Biochemist: Let's go through this design one variant at a time. The target is a GIY-YIG nuclease family protein from Laceyella putida.
Target sequence: MNDINAKLLSLPDEQKLELLNWSEQLRKKTKQGRYKRIDVVTFPTHISGVYTIINRVSGKQYIGQSTCINDRISKHRSLLSMGLHPSIQLQRDYYNLGPEAFDVVILEKVPDKKMLRQRENYWISAYKVTELYNTVRDHQRATRAHKRKQYDEQYIQGSLFDFIN
Starting binder sequence: QSAKEIFQELYDELMREARKEAEEKVDEEYDDDDDEDYDKQFEKEFIKILRKKYKKLYKQIKRNLQ

Folding the sequences together gives this model.
Amino acid sequence: MNDINAKLLSLPDEQKLELLNWSEQLRKKTKQGRYKRIDVVTFPTHISGVYTIINRVSGKQYIGQSTCINDRISKHRSLLSMGLHPSIQLQRDYYNLGPEAFDVVILEKVPDKKMLRQRENYWISAYKVTELYNTVRDHQRATRAHKRKQYDEQYIQGSLFDFIN
Amino acid sequence: QSAKEIFQELYDELMREARKEAEEKVDEEYDDDDDEDYDKQFEKEFIKILRKKYKKLYKQIKRNLQ
């Protein structure tokens, strides 16, 4: 049975009405947010590399890569404004704190497209999973990539907790 | 518990379901999760699934206000 349906059916009618009204107001807010995107920082040139979106309040970060960071940041803003970002915690914090709480920083320029994923994995693996908005899956991927590099350079046995560290 | 908090909890559950379903779909087609095309396909599926789930939730709430 769908947990969401059970929770919905248990709500008093007054709260159901509040839920519908709130969800409709959220849709209206995302339209207004799209108009204000023009004022958000863009970088003056096309940059390929690894970036981070930093929550100024908590210090928590979302690390990503792109062949064009400006385009990718614009997509992040669009997804966050529409409530469609895959990172649940980033979406929640963006909703609660607003776009002004988040900074974008280029961590590393990476002109070679083939190196983008490797460099992204390096930056993700440098943080604890609790310090990032990135998914556990992102962190597991980055941890596996880090362990493989260590193995290639020196003999090192893999760990049961690679995705945690 | 406020209506905002209730909405966030319900919406967060939709997002968790959408993420899991998108991963299952895309994992069937991609062997290497290190592949940059994996991320693009996952995001596309996630958005599609989440929009569908939200539409169903909205309709269910409307029906149950009787």
Where does the binder sit?

Structural biologist: It has two helices joined by an acidic loop, and both helices lie against the target's first helical stretch, roughly I4 to T30. That surface offers leucines (L8, L19, L20, L26) and W22. Around it are the target's 83-88 loop, a patch with R92, Y95 and N96, and several arginines: R72, R117, R137, R141 and R144. Every structure and every verdict here is computed from a modelled interface, not measured, so real binding remains unknown.

Biochemist: First, E36->L with F46->Y, both on helix 2. E36 sits near the target's R117, and F46 lies against its H85 and P86. Does this pair cost us anything in binding to the target?

Structural biologist: No, it is predicted to gain binding, and both substitutions enter the template. L36 now rests against R117. Y46 keeps its contacts with H85 and P86, and its side chain adds a hydrogen bond to the backbone of H85. The added hydroxyl probably helps, but the two changes came together, so neither earns sole credit.

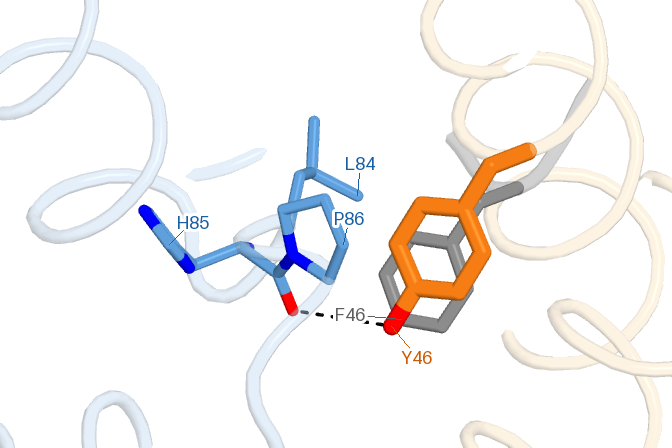
Close-up of F46->Y beside the target's L84, H85 and P86, with the old side chain in gray, the new one in orange and the target's residues in blue. These views use one predicted model apiece and draw its polar contacts as dashes; the description keeps to bonds found in a majority of the models.

Biochemist: Next, A3->W, near the start of helix 1, where the alanine touches the target's E18. Would you call this variant a gain or a loss for binding?

Structural biologist: Seemingly a loss, by the prediction, so the template keeps A3. That is surprising from W3's own contacts: it reaches the target's E18, L19 and W22, and hydrogen-bonds to E18. Elsewhere, though, Q1 loses its backbone hydrogen bond to the target's Q15, and K4 loses its bond to N96. Perhaps the large ring disturbs its neighbors.

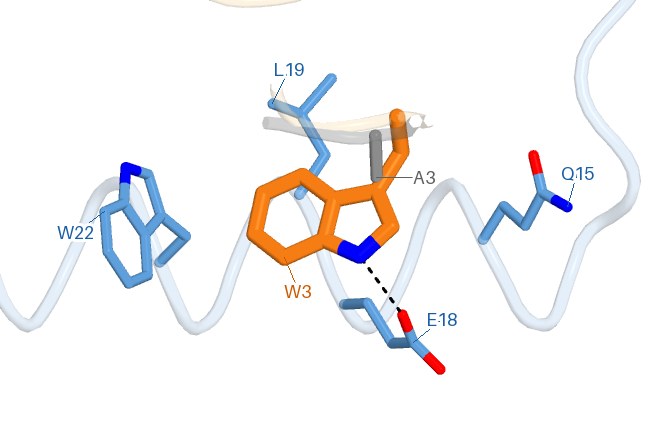
Close-up of A3->W with the target's Q15, E18, L19 and W22.

Biochemist: Now Y38->L with D39->H, at the start of helix 2. Y38 hydrogen-bonds to the target's R137, and D39 forms a salt bridge with R117. If this variant were made, would it lose grip on the target?

Structural biologist: Yes, its grip is predicted to loosen, and by a large margin. The template stays put. L38 has no steady contact with the target, and H39 doesn't replace the salt bridge to R117. D33 in the loop also loses its salt bridges to R137 and R144. Losing polar partners for the arginines is a plausible cause, but the pair can't be separated here.

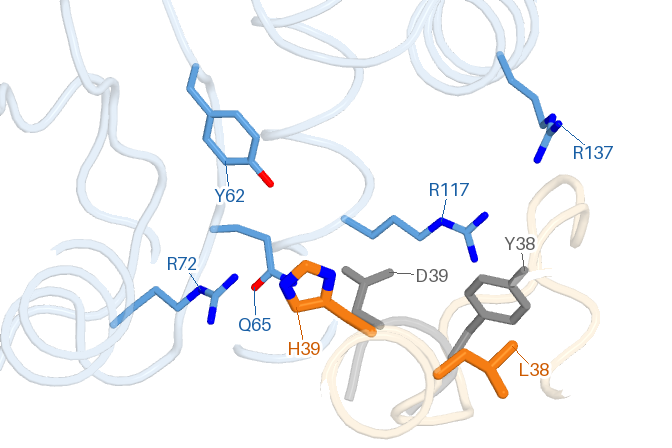
Close-up of Y38->L and D39->H with the target's Y62, Q65, R72, R117 and R137.

Biochemist: Consider Q8->H with Q60->N. Q8 on helix 1 hydrogen-bonds to the target's N96, and Q60 on helix 2 to its N5. Does that cost us any binding?

Structural biologist: No cost is predicted; binding holds at about the same level, and the template is unchanged. Both hydrogen bonds disappear. H8 lies against Y95 instead, while the shorter N60 stays only loosely near N5 and L8. The new aromatic contact may offset some of the loss, though the contacts don't settle it.

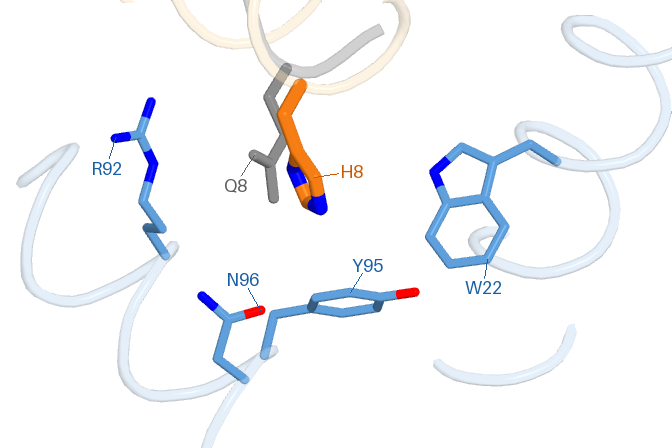
Close-up of Q8->H with the target's W22, R92, Y95 and N96.

Biochemist: What about K62->R on helix 2, which sits at the margin near the target's L20? A gain or a loss, in your view?

Structural biologist: Seemingly neither; the prediction is a wash, and K62 stays in the template. Both side chains have only a glancing contact with L20. Arginine keeps the positive charge, so a small effect is reasonable at such a lightly used position.

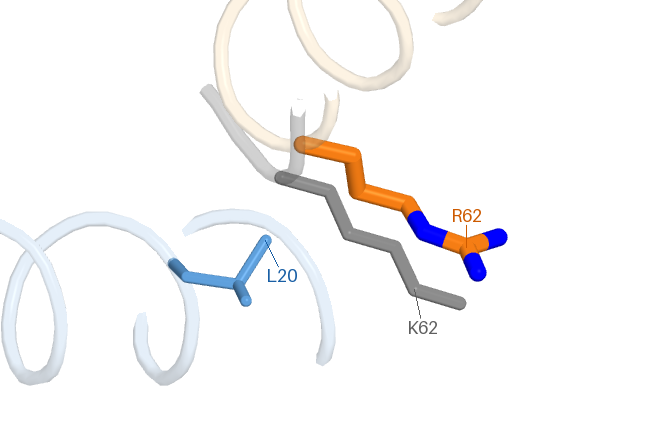
Close-up of K62->R with the target's L20.

Biochemist: Then a triple on helix 2: E43->A, Y54->F and L65->Y. At present E43 pairs with the target's R72, Y54 hydrogen-bonds to the backbone of S23, and L65 sits among K16, L17 and L20. Would this variant lose its grip?

Structural biologist: Yes, the model expects a much looser grip, so none of the three is carried forward. The prediction no longer places these side chains reliably against the target, so there are no new contacts to compare. Alanine can't form E43's salt bridge, and phenylalanine lacks the hydroxyl of Y54. Either could matter, but the triple doesn't say which does.

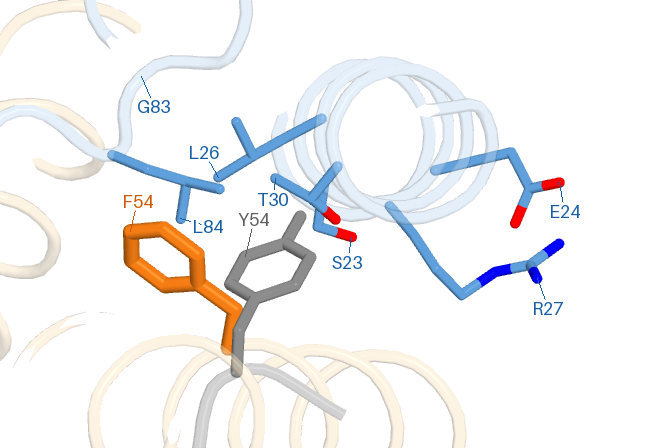
Close-up of Y54->F with the target's S23, E24, L26, R27, T30, G83 and L84.

Biochemist: Another triple: D34->S in the loop, with L36->D and L50->F on helix 2. D34 and L36 both touch the target's R117, and L50 touches L84. Does it cost us anything?

Structural biologist: Yes, a large loss of binding is predicted, and the template stays as it was. S34 loses steady contact with the target, including D34's backbone hydrogen bond to R117. D36 no longer rests against R117, while F50 still meets L84. The weakened contact around R117 is the likelier cause, though three changes are mixed together.

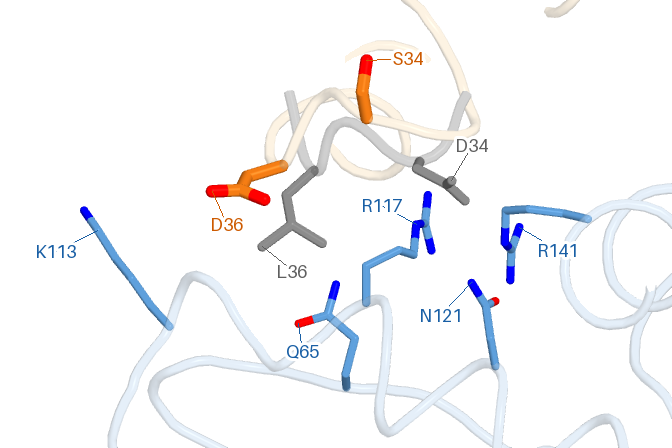
Close-up of D34->S and L36->D with the target's Q65, K113, R117, N121 and R141.

Biochemist: N64->V, near the end of helix 2, puts a nonpolar side chain where asparagine lies against the target's L8 and L9. Gain or loss?

Structural biologist: Seemingly a gain, by the prediction, and V64 joins the template. It keeps L8 and L9 and adds contact with N5. This is a single substitution, so the result belongs to it. A nonpolar side chain probably suits the two leucines better than a polar amide does.

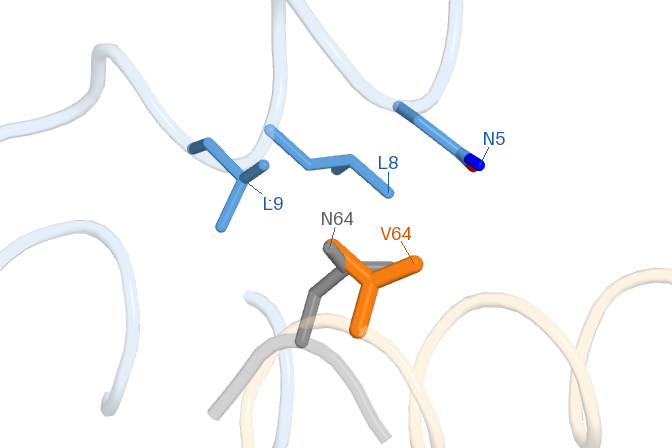
Close-up of N64->V with the target's N5, L8 and L9.

Biochemist: Now D33->P in the loop with Y54->A on helix 2. D33 has salt bridges to the target's R137 and R144, and Y54 reaches S23, L26, R27 and T30. If we made it, would the grip suffer?

Structural biologist: Yes, the grip is predicted to loosen, and the template keeps D33 and Y54. P33 has no charge to offer the arginines and makes only slight contact with R117 and R141. A54 is left near T30 alone. Lost charge and lost aromatic surface are both reasonable suspects, and this variant can't rank them.

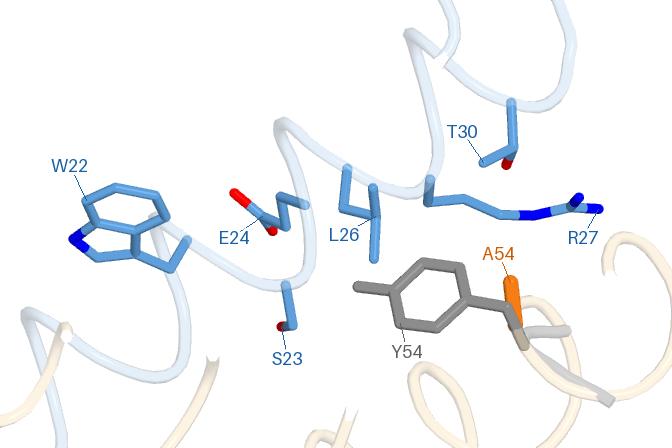
Close-up of Y54->A with the target's W22, S23, E24, L26, R27 and T30.

Biochemist: D35->S is next, in the loop at the edge of the target's R117. Does it cost us any binding?

Structural biologist: No cost is predicted; binding is about the same, and D35 remains in the template. S35 makes a backbone hydrogen bond to R117, while D33 loses its own. The aspartate side chain was doing little at the target, which probably explains why removing its charge matters little.

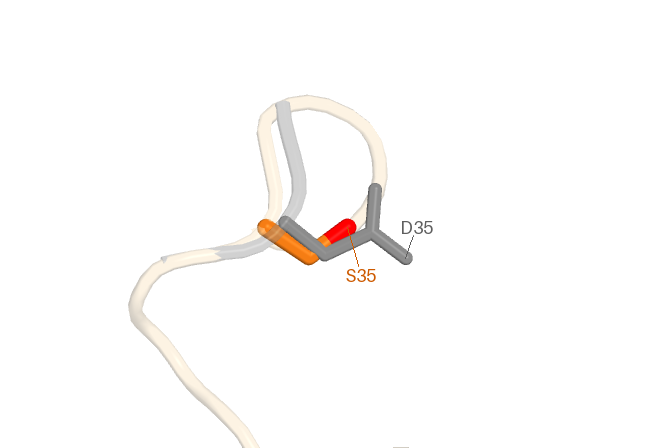
Close-up of D35->S, where no target residue is close enough to be drawn.

Biochemist: Y11->H, in the middle of helix 1. The tyrosine lies against the target's L26, and its side chain hydrogen-bonds to the backbone of G83. Is histidine a gain or a loss here?

Structural biologist: Seemingly a loss, and a large one in the prediction, so Y11 stays. H11 keeps the hydrogen bond to G83 but trades L26 for W22. The hydrogen bond alone is evidently not enough in the model. Histidine's smaller, more polar ring may fill this site less well.

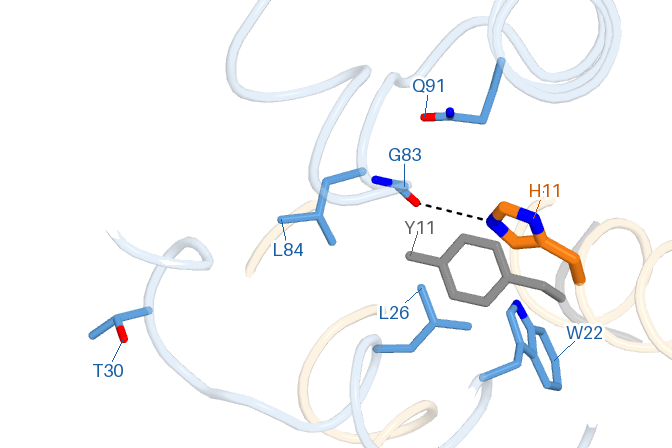
Close-up of Y11->H with the target's W22, L26, T30, G83, L84 and Q91.

Biochemist: I61->T, on helix 2, where isoleucine sits against the target's L19 and S23. Would that variant lose grip?

Structural biologist: Yes, a looser grip is predicted, and the template keeps I61. T61 touches L20 but gives up L19 and S23. Threonine is smaller and more polar, which probably makes it a poorer partner for this leucine-rich surface.

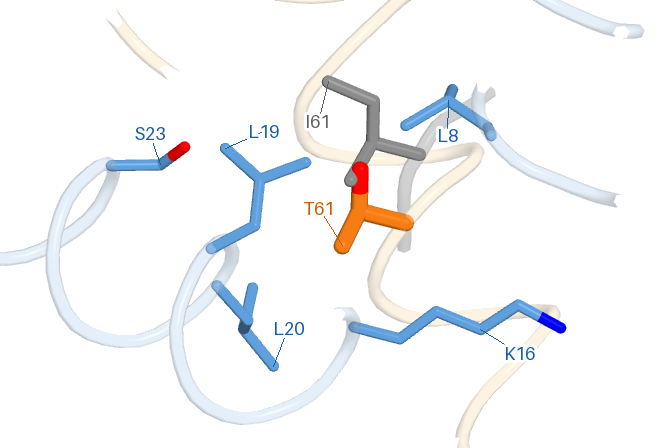
Close-up of I61->T with the target's L8, K16, L19, L20 and S23.

Biochemist: K4->D, on helix 1, reverses a charge. K4 lies against the target's W22 and Y95 and hydrogen-bonds to N96. Does the swap cost us anything?

Structural biologist: Yes, much of the binding is predicted to be lost, so K4 stays in the template. D4 still touches W22 but loses both Y95 and N96. The shorter side chain probably can't span the same patch, and the reversed charge may add to the problem.

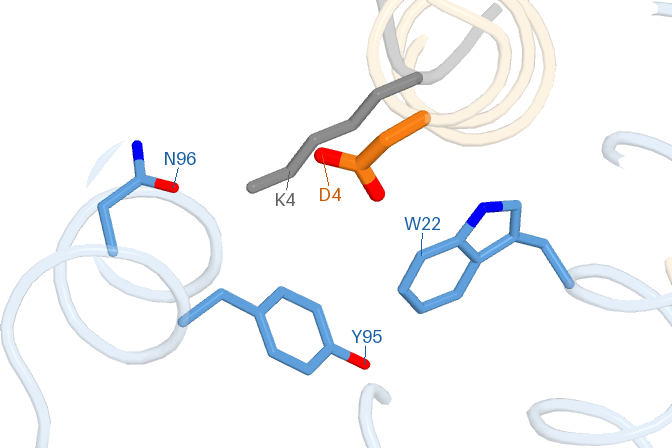
Close-up of K4->D with the target's W22, Y95 and N96.

Biochemist: Back to the loop with D35->N, which removes the charge but keeps a similar size. Gain or loss?

Structural biologist: Seemingly neither; the prediction is about level, and the template is unchanged. N35 grazes R117 just as D35 does. With so little contact before or after, the charge at this position probably contributes little.

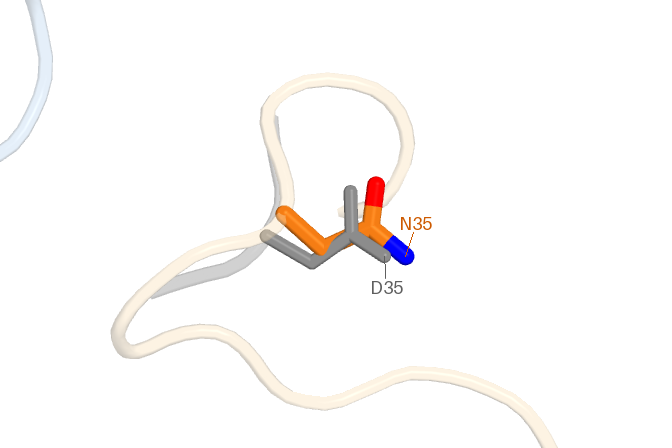
Close-up of D35->N, where no target residue is close enough to be drawn.

Biochemist: A triple now: Q8->L on helix 1, D35->S in the loop and L50->F on helix 2. Q8 currently touches the target's Y95 and hydrogen-bonds to N96. Would the grip loosen?

Structural biologist: Yes, the model expects it to loosen, and none of the three is kept. L8 swaps Y95 and N96 for R92, and it can't hydrogen-bond through its side chain. F50 still meets L84. D35->S alone is predicted to be harmless, so suspicion shifts to L8, F50 or the combination, without a firm choice among them.

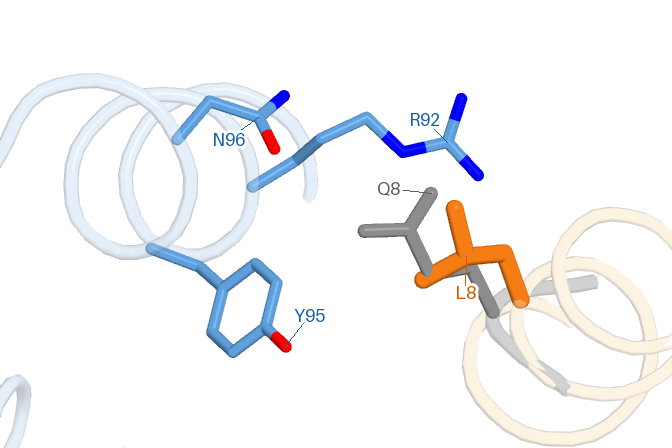
Close-up of Q8->L with the target's R92, Y95 and N96.

Biochemist: Then Q1->M at the front end, with R51->S and I61->M on helix 2. Q1 has a backbone hydrogen bond to the target's Q15, and R51's side chain bonds to the backbone of T30 and Q32. Does this cost us binding?

Structural biologist: Yes, a loss is predicted, and the template stays. M1 keeps the backbone bond, and M61 keeps L19 and S23 while adding L8. S51, however, loses both hydrogen bonds. Serine is much shorter than arginine, so R51->S is the likeliest cause, but no variant tests it alone.

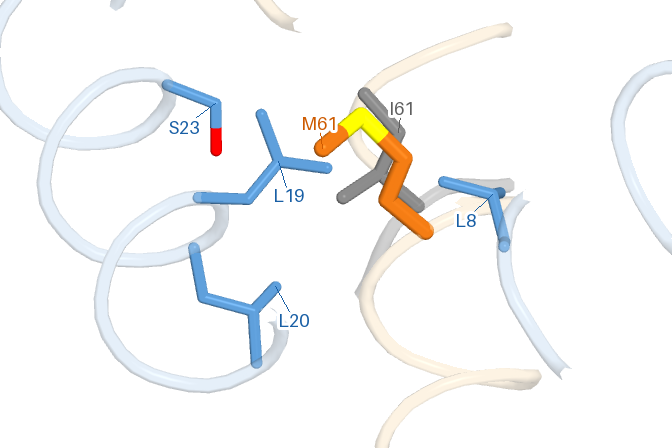
Close-up of I61->M with the target's L8, L19, L20 and S23.

Biochemist: Position 8 again, this time Q8->D, an acid close to the target's R92. A gain or a loss, would you say?

Structural biologist: Seemingly neither; predicted binding is about the same, and Q8 stays in the template. D8 forms a salt bridge with R92 but gives up Y95 and the hydrogen bond to N96. The opposite charges suit each other, and that gain may roughly balance what is lost.

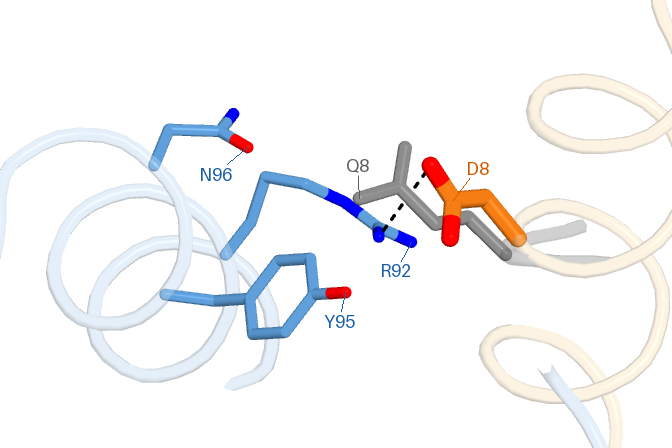
Close-up of Q8->D with the target's R92, Y95 and N96.

Biochemist: And E9->D with M15->Q on helix 1, plus Y38->K on helix 2? E9 has no steady partner, M15 touches the target's I88 and Q91, and Y38 hydrogen-bonds to R137. Would this one lose grip?

Structural biologist: No, its grip is predicted to tighten, and all three substitutions enter the template. D9 forms a salt bridge with the target's R92. The binder's new Q15 keeps I88 but drops Q91. K38 loses the hydrogen bond and puts a positive charge near R137, which looks unfavorable by itself. D9 is the clearest candidate for the gain, but the three are not separated.

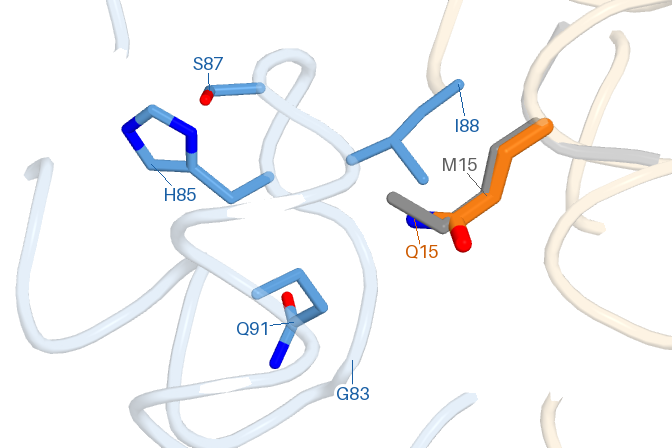
Close-up of M15->Q with the target's G83, H85, S87, I88 and Q91.

Biochemist: So which sequence leads overall?

Structural biologist: This last template does. It carries E9->D, M15->Q, E36->L, Y38->K, F46->Y and N64->V, and is predicted to bind far better than the start.
Final binder sequence: QSAKEIFQDLYDELQREARKEAEEKVDEEYDDDDDLDKDKQFEKEYIKILRKKYKKLYKQIKRVLQ

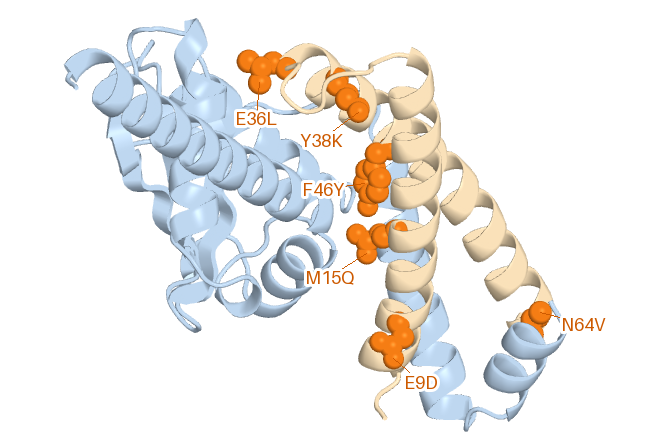
The whole final complex, with the target in pale blue, the binder in pale orange and the side chains that differ from the start as orange spheres.

Biochemist: What does this target want from a binder, then?

Structural biologist: The predictions favor nonpolar side chains on helix 2 against the target's leucines. V64 is a gain on its own, and I61 outperforms threonine. On helix 1, they favor a tyrosine at 11, beside L26 and G83, and a long, positively charged lysine at 4, reaching Y95 and N96. Position 3 looks better small than as tryptophan.

The target's arginines call for acids in the right places. D39 faces R117, D33 faces R144, and D9 and D12 face R92. Replacing D33 or D39 appears only in losing combinations, so their individual worth is likely but unproven. The same caution applies to Y54 and R51, which hydrogen-bond to the target's backbone, and to L36 and Y46, which arrived together in a gain.

Some positions are forgiving. Position 35 accepts serine or asparagine, 62 accepts arginine, and 8 accepts aspartate, or histidine when paired with Q60->N. Y38 isn't essential, since lysine there is part of a gain.

What the predictions advise against is an acid at 4, histidine at 11, threonine at 61 or tryptophan at 3. They also warn against judging a substitution by its new contacts alone: W3 gains several and is still predicted to bind worse.